Client: The target is an mRNA interferase from Hyphomicrobiales: MTRPIGGRPLAAKPGDYCPEAGDVIWIDLDPTLGHEQSGRRPAIVVSPRSYNAVAGLCVICPITSRVRGYPFEAVLPEGASVRGVVLADQPRSISWEKRPIMPAGRAPDALLTEVRERLAALLGIE

The starting nanobody is: QVQLVESGGALVQPGGSLRLSCAASGRSISTYEMRWYRQAPGKEREWVAYISKDGKFTLYEDSVKGRFTISRDDARNTVYLQMNSLKPEDTAVYYCAASTTGRGYLAFYWGQGTQVTVSS

Folding the sequences together gives this model.
């Protein structure tokens, strides 16, 4: 087992971890670009554990520090473990079983609600 | 519908301070996220500041952090931008915007803008 210099956690997931809605994770969202154009990025899990456990997949929204003021950005509250905004109009389905992911705590319930409300607007769910 | 009217723009010297107001009418802003943007001549409109619906969270563009403060007074249906330590590069038309997203709707409203000029 090795730790990166600088104290960053290992990329591998903990043993029995299964993502739950509201979890924040680190994941590589674009490995096909040769990694020099991409890197690990934080994301919030928006799909419930009951789906995630059965499917081996989860739906995530990426977190970025690049704020544009776009209304589909859900702003992370002060004191969050990760800084920036959730891009609630960029959901992605990923395999949490097949990808190296690192859990990074939980988002406040209010943030998860704000992200889901933006997803509902995006998808036209009344 | 929400209508937004900005005021308080003025000519001010570098290092000066100015407070912009964004008065909303038509609906209460209590369920809206509020933002300030600015647009300098010949440039794209850029985001400046954000305040959450309940006023508990704010966020600022890097070049204004520590100098500008967004606040809201939902009882007066008004949002403010306090601008301190003004610089020539802060010269722009300043716009407020109100947005809300949720089941069955997406709403986004712009104000008309107020001119801020920082010049010696």
């Amino acid at each position: 087992m090795t730790r990166p210099i600088g104290g960053r956690p290992l990329a591998a997931k903990p043993g029995d971890y299964c993502p739950e809605a509201g979890d924040v994770i680190w994941i590589d969202l674009d490995p096909t670009l040769g990694h020099e154009q991409s890197g690990r990025r934080p994301a919030i899990v928006v799909s419930p554990r009951s789906y995630n456990a059965v499917a081996g997949l989860c739906v995530i929204c990426p977190i970025t520090s690049r704020v544009r003021g776009y209304p589909f950005e859900a702003v992370l509250p002060e004191g969050a473990s990760v800084r920036g905004v959730v891009l609630a109009d960029q959901p992605r389905s990923i395999s949490w079983e097949k990808r190296p992911i690192m859990p990074a705590g939980r988002a406040p319930d209010a943030l998860l609600t704000e992200v889901r409300e933006r997803l509902a607007a995006l998808l036209g769910i009344e | 519908q929400v209508q937004l009217v900005e005021s308080g723009g003025a000519l001010v010297q570098p290092g000066g301070s100015l407070r912009l107001s964004c008065a909303a009418s038509g609906r209460s802003i209590s369920t809206y996220e509020m933002r300030w943007y600015r647009q300098a001549p010949g440039k794209e409109r850029e985001w400046v500041a954000y305040i959450s619906k309940d006023g508990k969270f704010t966020l600022y563009e890097d070049s204004v952090k520590g100098r500008f403060t967004i606040s809201r007074d939902d009882a007066r249906n008004t949002v403010y931008l306090q601008m301190n330590s003004l610089k020539p590069e802060d010269t722009a038309v300043y716009y407020c915007a109100a947005s809300t997203t949720g089941r069955g709707y997406l709403a986004f409203y712009w104000g008309q803008g107020t001119q801020v000029t920082v010049s010696s």

Consultant: All the structures and binding outcomes here are computer predictions, not measurements.

Client: Numbering each chain sequentially, is binding preserved in the nanobody's Phe108→Tyr variant?

Consultant: Yes, predicted binding is essentially preserved. Either ring at this CDR3 position rests against the target's Pro71, and the added hydroxyl finds no partner. Phe108 stays for now.

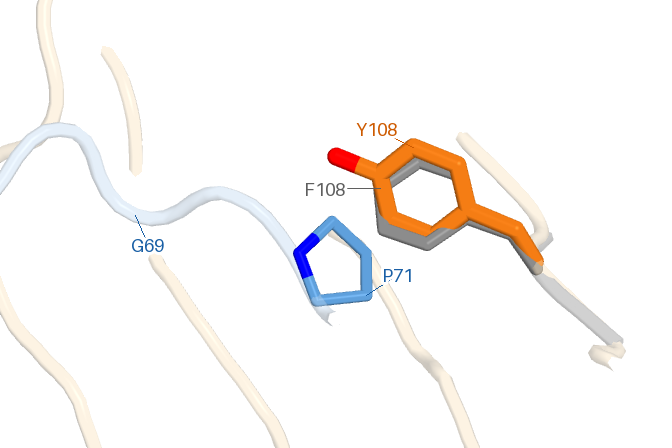
Phe108→Tyr, with the old side chain in gray, the new one in orange and the target's Gly69 and Pro71 in blue. Only one of the repeated predictions is pictured each time, with dashes for its possible hydrogen bonds; only those that persist from model to model count as bonds in the text.

Client: Assume Leu59→Val is introduced. Is binding predicted to drop?

Consultant: No, it's predicted to stay level. In CDR2, leucine lies against the target's Val67 and Val75, while the shorter valine reaches only Val75. The lost contact seems dispensable, but the swap brings no gain, so the starting design stands.

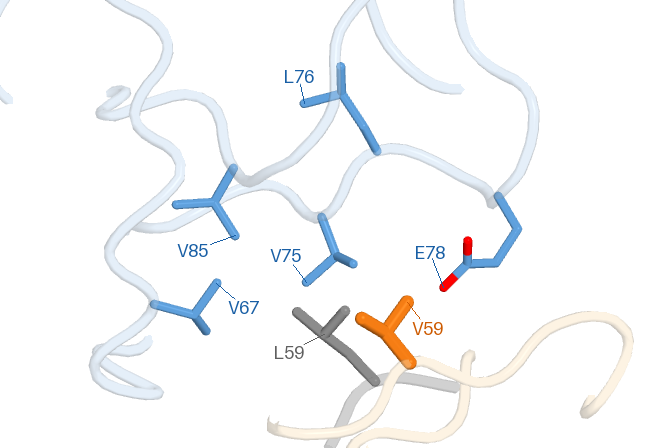
Leu59→Val, shown with target residues including Val67, Val75 and Val85.

Client: Does Phe108→Gln reduce how well the binder holds onto the target?

Consultant: No, the modelled hold becomes firmer. Glutamine still sits against the target's Pro71, but neighbouring contacts shift. The binder's Leu106 now also meets Pro71, and its Thr101 trades contact with the target's Arg118 for a hydrogen bond to Glu117. Meanwhile, the binder's Arg103 leaves the target's Ile125. A flexible polar side chain may let CDR3 settle more comfortably than a ring does. This becomes the best design so far.

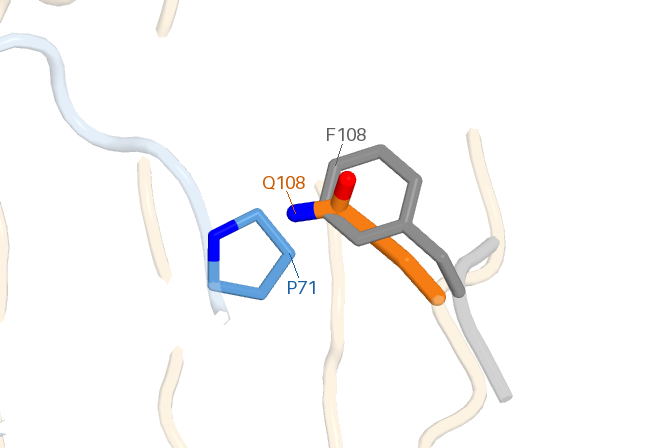
Phe108→Gln beside the target's Pro71.

Client: Is binding preserved when Arg35→Tyr/Tyr50→Met/Leu106→Tyr is added?

Consultant: No, predicted binding is greatly reduced. Beforehand, Arg35 in CDR1 hydrogen-bonds to the backbone of the target's Gly69, Tyr50 in CDR2 leans on the target's Val75, and Leu106 in CDR3 meets the target's Pro71 and Phe72. Afterwards, the nanobody cannot be placed reliably. This variant alone can't show which swap is responsible, and none is kept.

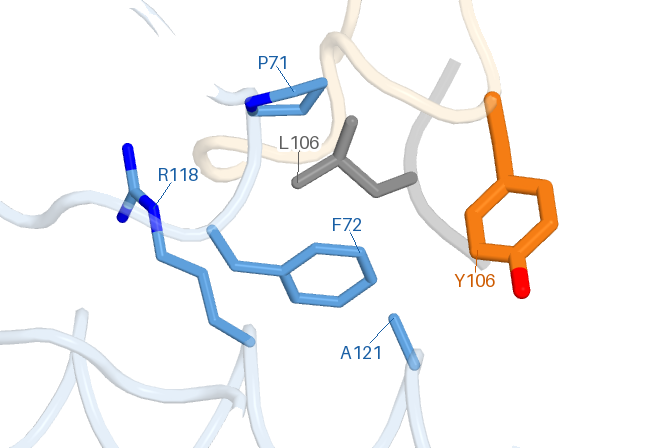
Leu106→Tyr with the target's Pro71, Phe72, Arg118 and Ala121.

Client: Suppose Gly104→Ile goes in. Is binding expected to fall?

Consultant: Yes, it's expected to fall. This CDR3 glycine forms a backbone-to-backbone hydrogen bond with the target's Ile125, whereas isoleucine makes no lasting contact. The binder's Thr101 also loses its bond to the target's Glu117, though its Arg103 picks up the target's Ala120. A bulky, branched side chain may keep the two backbones apart. Glycine is retained.

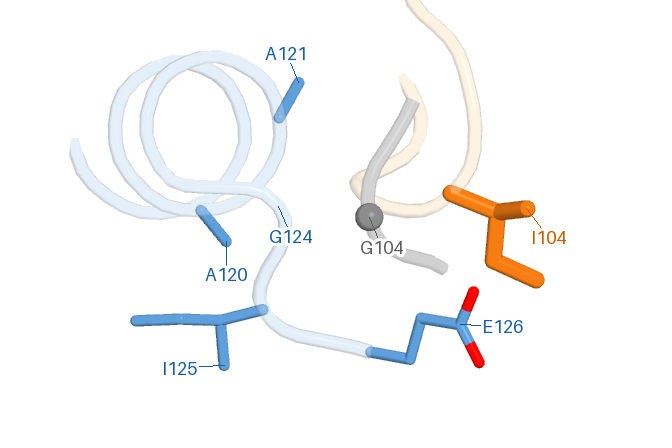
Gly104→Ile with the target's Ala120, Ala121, Gly124, Ile125 and Glu126.

Client: Does Glu33→Asp/Lys53→Arg/Gly104→Ile loosen the binder's hold?

Consultant: Yes, the predicted hold is much weaker. In the best design so far, Glu33 in CDR1 forms a salt bridge with the target's Arg118, Lys53 in CDR2 forms one with the target's Glu114, and Gly104 supplies its backbone bond. The variant has no dependable bound arrangement. Both charges are conserved, but salt bridges also depend on reach and geometry, so those swaps might compound the cost of isoleucine. Their shares can't be separated, and all three are dropped.

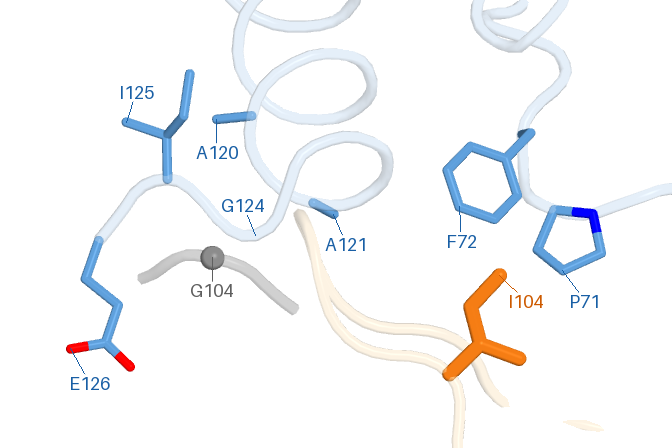
Gly104→Ile, with the variant laid onto the earlier design's pose, near target residues including Phe72, Ala121 and Ile125.

Client: Is binding preserved in the Arg35→Ala variant?

Consultant: No, computed binding is sharply reduced. Arginine lies against the target's Gly69 and hydrogen-bonds to its backbone, and with alanine the nanobody's placement becomes uncertain. A methyl group has neither the reach nor the hydrogen-bond donors for that job. Arg35 appears to be an anchor, despite the nearby positive charge of the target's Arg118, and it stays.

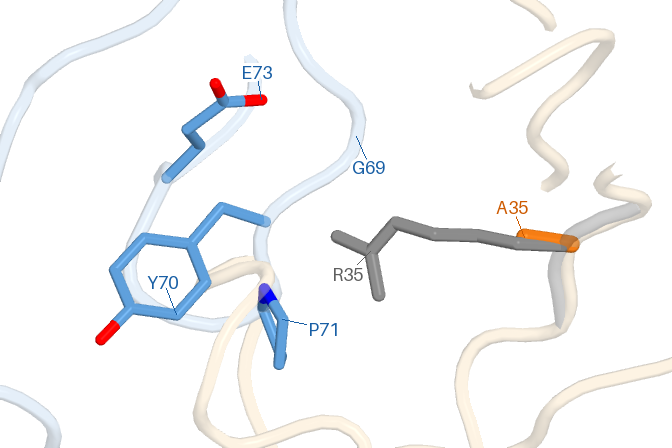
Arg35→Ala, with the variant laid onto the earlier design's pose, beside the target's Gly69, Tyr70, Pro71 and Glu73.

Client: Assume Gly104→Ala is introduced. Is binding predicted to drop?

Consultant: Yes, it's predicted to drop. Alanine only grazes the target's Ala121, and the backbone bond to Ile125 disappears. As with isoleucine, the binder's Thr101 loses the target's Glu117 while its Arg103 gains the target's Ala120. Since a single methyl is enough, the issue may be loop shape as much as bulk. The swap is set aside.

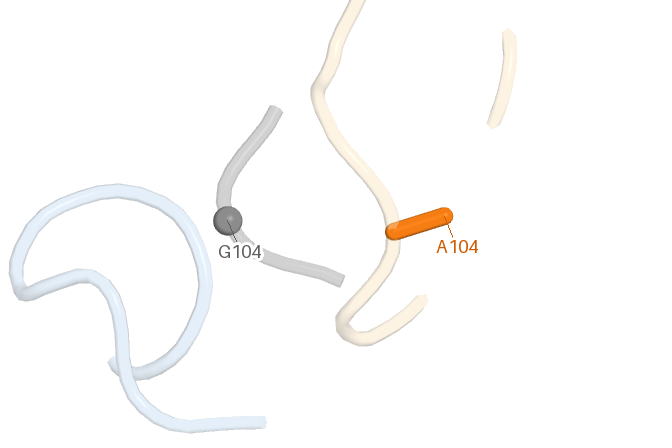
Gly104→Ala, with the old binder laid onto the new pose.

Client: Does Gln108→Met weaken the hold on the target?

Consultant: Yes, the modelled hold is reduced. Both side chains rest on the target's Pro71, so the contacts don't explain the difference. Methionine is similarly flexible, which suggests that glutamine's polar amide matters beyond simply replacing a ring. Gln108 remains.

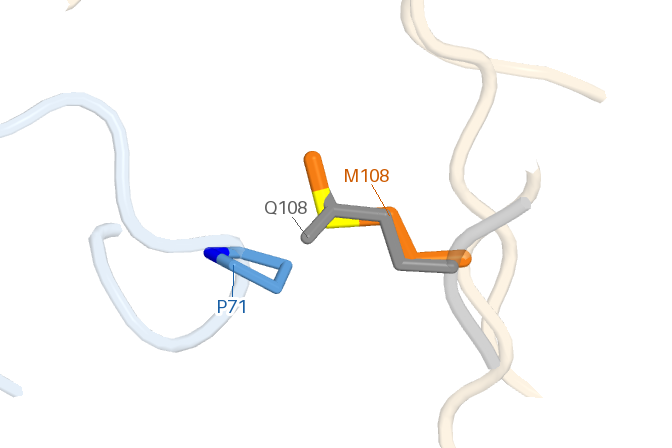
Gln108→Met next to the target's Pro71.

Client: Is binding preserved with Tyr50→Met alone?

Consultant: No, it's predicted to fall steeply. Tyrosine lies against the target's Val75, and with methionine no trustworthy complex emerges. The broad, rigid ring may provide a surface that a flexible chain cannot. This swap could account for the loss in the earlier variant that included it, though that doesn't clear the other two. Tyr50 is kept.

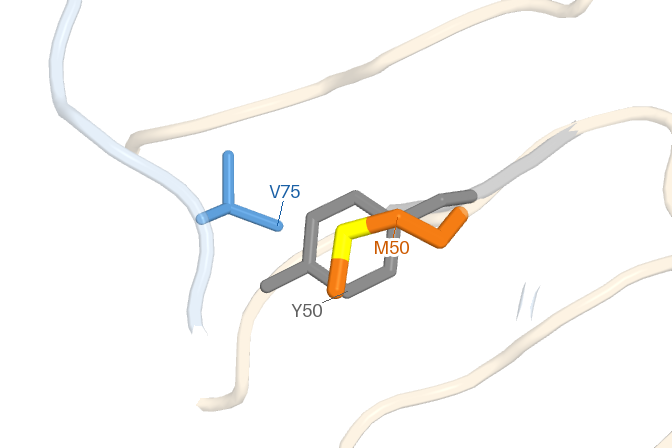
Tyr50→Met beside the target's Val75.

Client: Suppose Phe57→Thr is made. Is binding expected to drop?

Consultant: No, it's expected to rise. This CDR2 position touches the target's Pro77 before and after, so the contacts offer no clear reason. Perhaps a smaller, polar residue suits this target loop better than a large hydrophobic ring. Thr57 joins Gln108 in the best design so far.

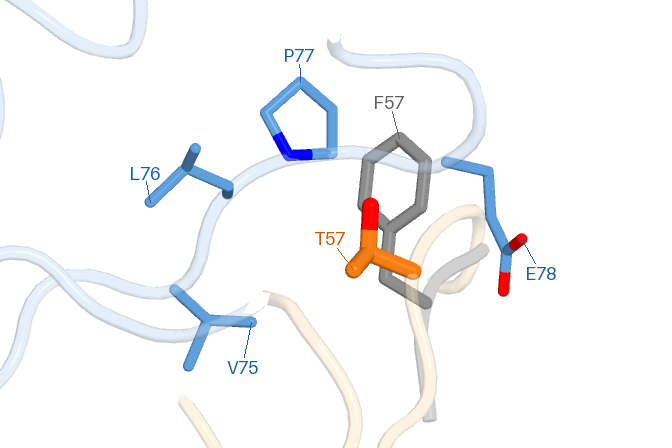
Phe57→Thr with the target's Val75, Leu76, Pro77 and Glu78.

Client: Does Thr57→Asn/Gly104→Pro/Tyr105→Arg reduce the binder's hold?

Consultant: No, the predicted hold becomes firmer. Asn57 keeps the contact with the target's Pro77. Pro104 gives up glycine's backbone bond and only brushes the target's Ala121, Ile125 and Glu126, while Arg105, like the tyrosine before it, just skims Ala121.

The new contacts lie elsewhere in CDR3. The binder's Arg103 gains a salt bridge and a backbone hydrogen bond with the target's Glu117, and its Thr101 rests against the target's Arg118. Proline might stiffen the loop in a shape that suits this helix, but no single swap can be credited. All three are carried forward.

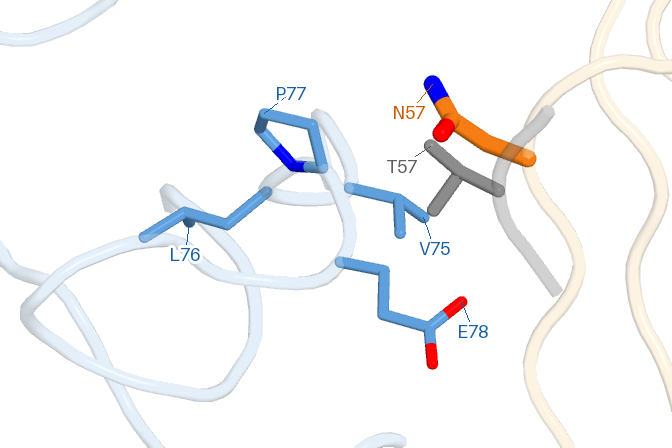
Thr57→Asn with the target's Val75, Leu76, Pro77 and Glu78.

Client: Is binding preserved in the Arg35→Val variant of that design?

Consultant: No, predicted binding is far weaker. Valine loses arginine's grip on the target's Gly69 and finds no stable contact of its own, and the nanobody sits differently on the target. As with alanine, a short nonpolar side chain seems unable to replace the anchor. Arg35 stays.

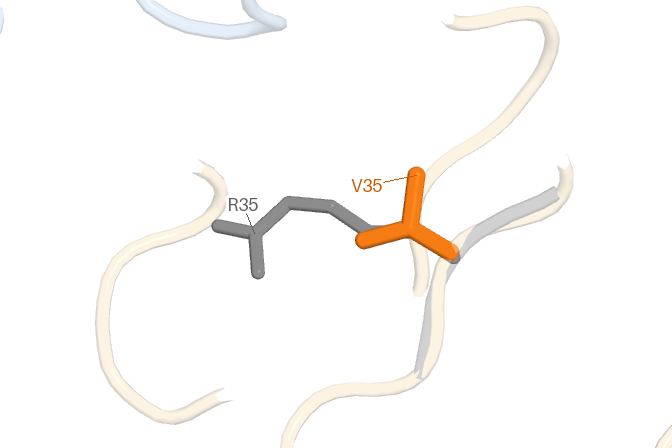
Arg35→Val, with the old binder laid onto the new pose.

Client: Assume Pro104→Tyr is introduced. Is binding predicted to drop?

Consultant: Yes, it's predicted to drop. Tyrosine settles against the target's Glu126, which proline only brushes. However, the binder's Arg103 loses its own contact with Glu126, along with its salt bridge and backbone hydrogen bond to the target's Glu117. The ring's gain apparently costs its neighbour more than it is worth, so proline is retained.

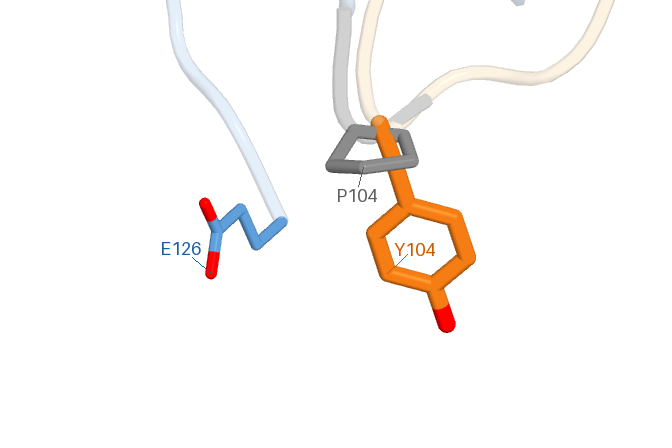
Pro104→Tyr beside the target's Glu126.

Client: Does Pro104→Val reduce how well the binder holds on?

Consultant: Yes, the computed hold is greatly reduced. Of proline's light contacts, valine keeps only the target's Ala121, and the binder's Thr101 comes away from the target's Arg118. Those small changes don't fully explain so large a loss, though proline's constraint on the backbone may matter. The swap is not kept.

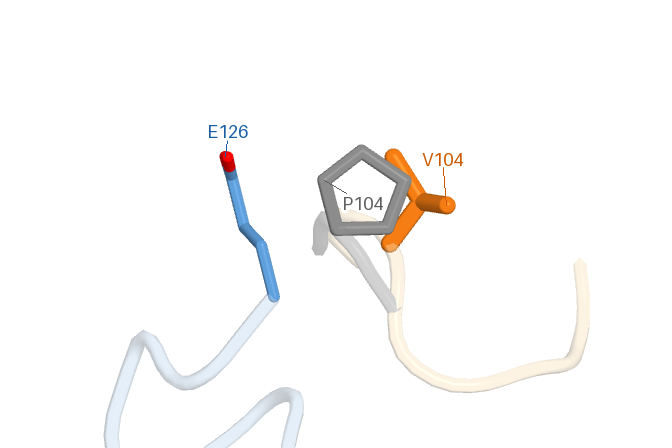
Pro104→Val beside the target's Glu126.

Client: Which design comes out best overall?

Consultant: The one carrying Phe57→Asn/Gly104→Pro/Tyr105→Arg/Phe108→Gln relative to the start. It is predicted to bind far better than the starting nanobody, and its interface is modelled with confidence.

Its sequence is: QVQLVESGGALVQPGGSLRLSCAASGRSISTYEMRWYRQAPGKEREWVAYISKDGKNTLYEDSVKGRFTISRDDARNTVYLQMNSLKPEDTAVYYCAASTTGRPRLAQYWGQGTQVTVSS

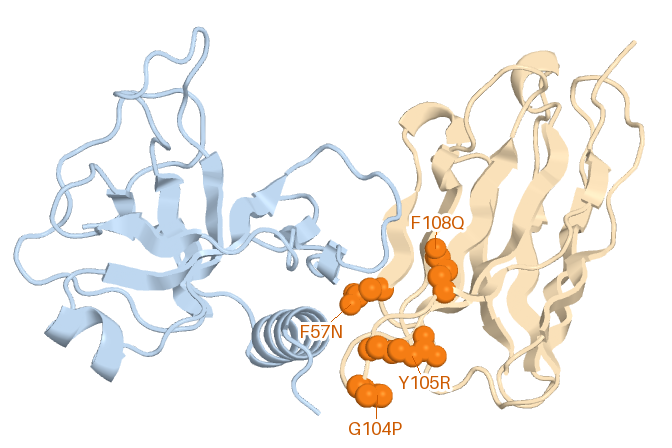
The whole final complex, with the target in pale blue, the binder in pale orange and the side chains that differ from the start as orange spheres.

Client: What does this target want from a binder?

Consultant: The predictions favor arginine at binder position 35, bonded to the backbone of the target's Gly69, and tyrosine at 50 against the target's Val75. The framework's Tyr37 and Trp47 also meet the Gly69 loop, while the binder's Glu33 and Lys53 pair with the target's Arg118 and Glu114, though none of those four binder residues is varied alone.

Against the target's Pro77 and Pro71, the predictions favor polar, non-aromatic side chains: threonine or asparagine at 57, and glutamine at 108. They also favor a CDR3 that brings Arg103 to the target's Glu117, as seen with Pro104 alongside Asn57 and Arg105. Position 59 accepts leucine or valine.

For predicted binding, the things to avoid are short nonpolar residues at 35, methionine at 50 or 108, and alanine, isoleucine, valine or tyrosine at 104, where loop shape seems to count for more than added contact.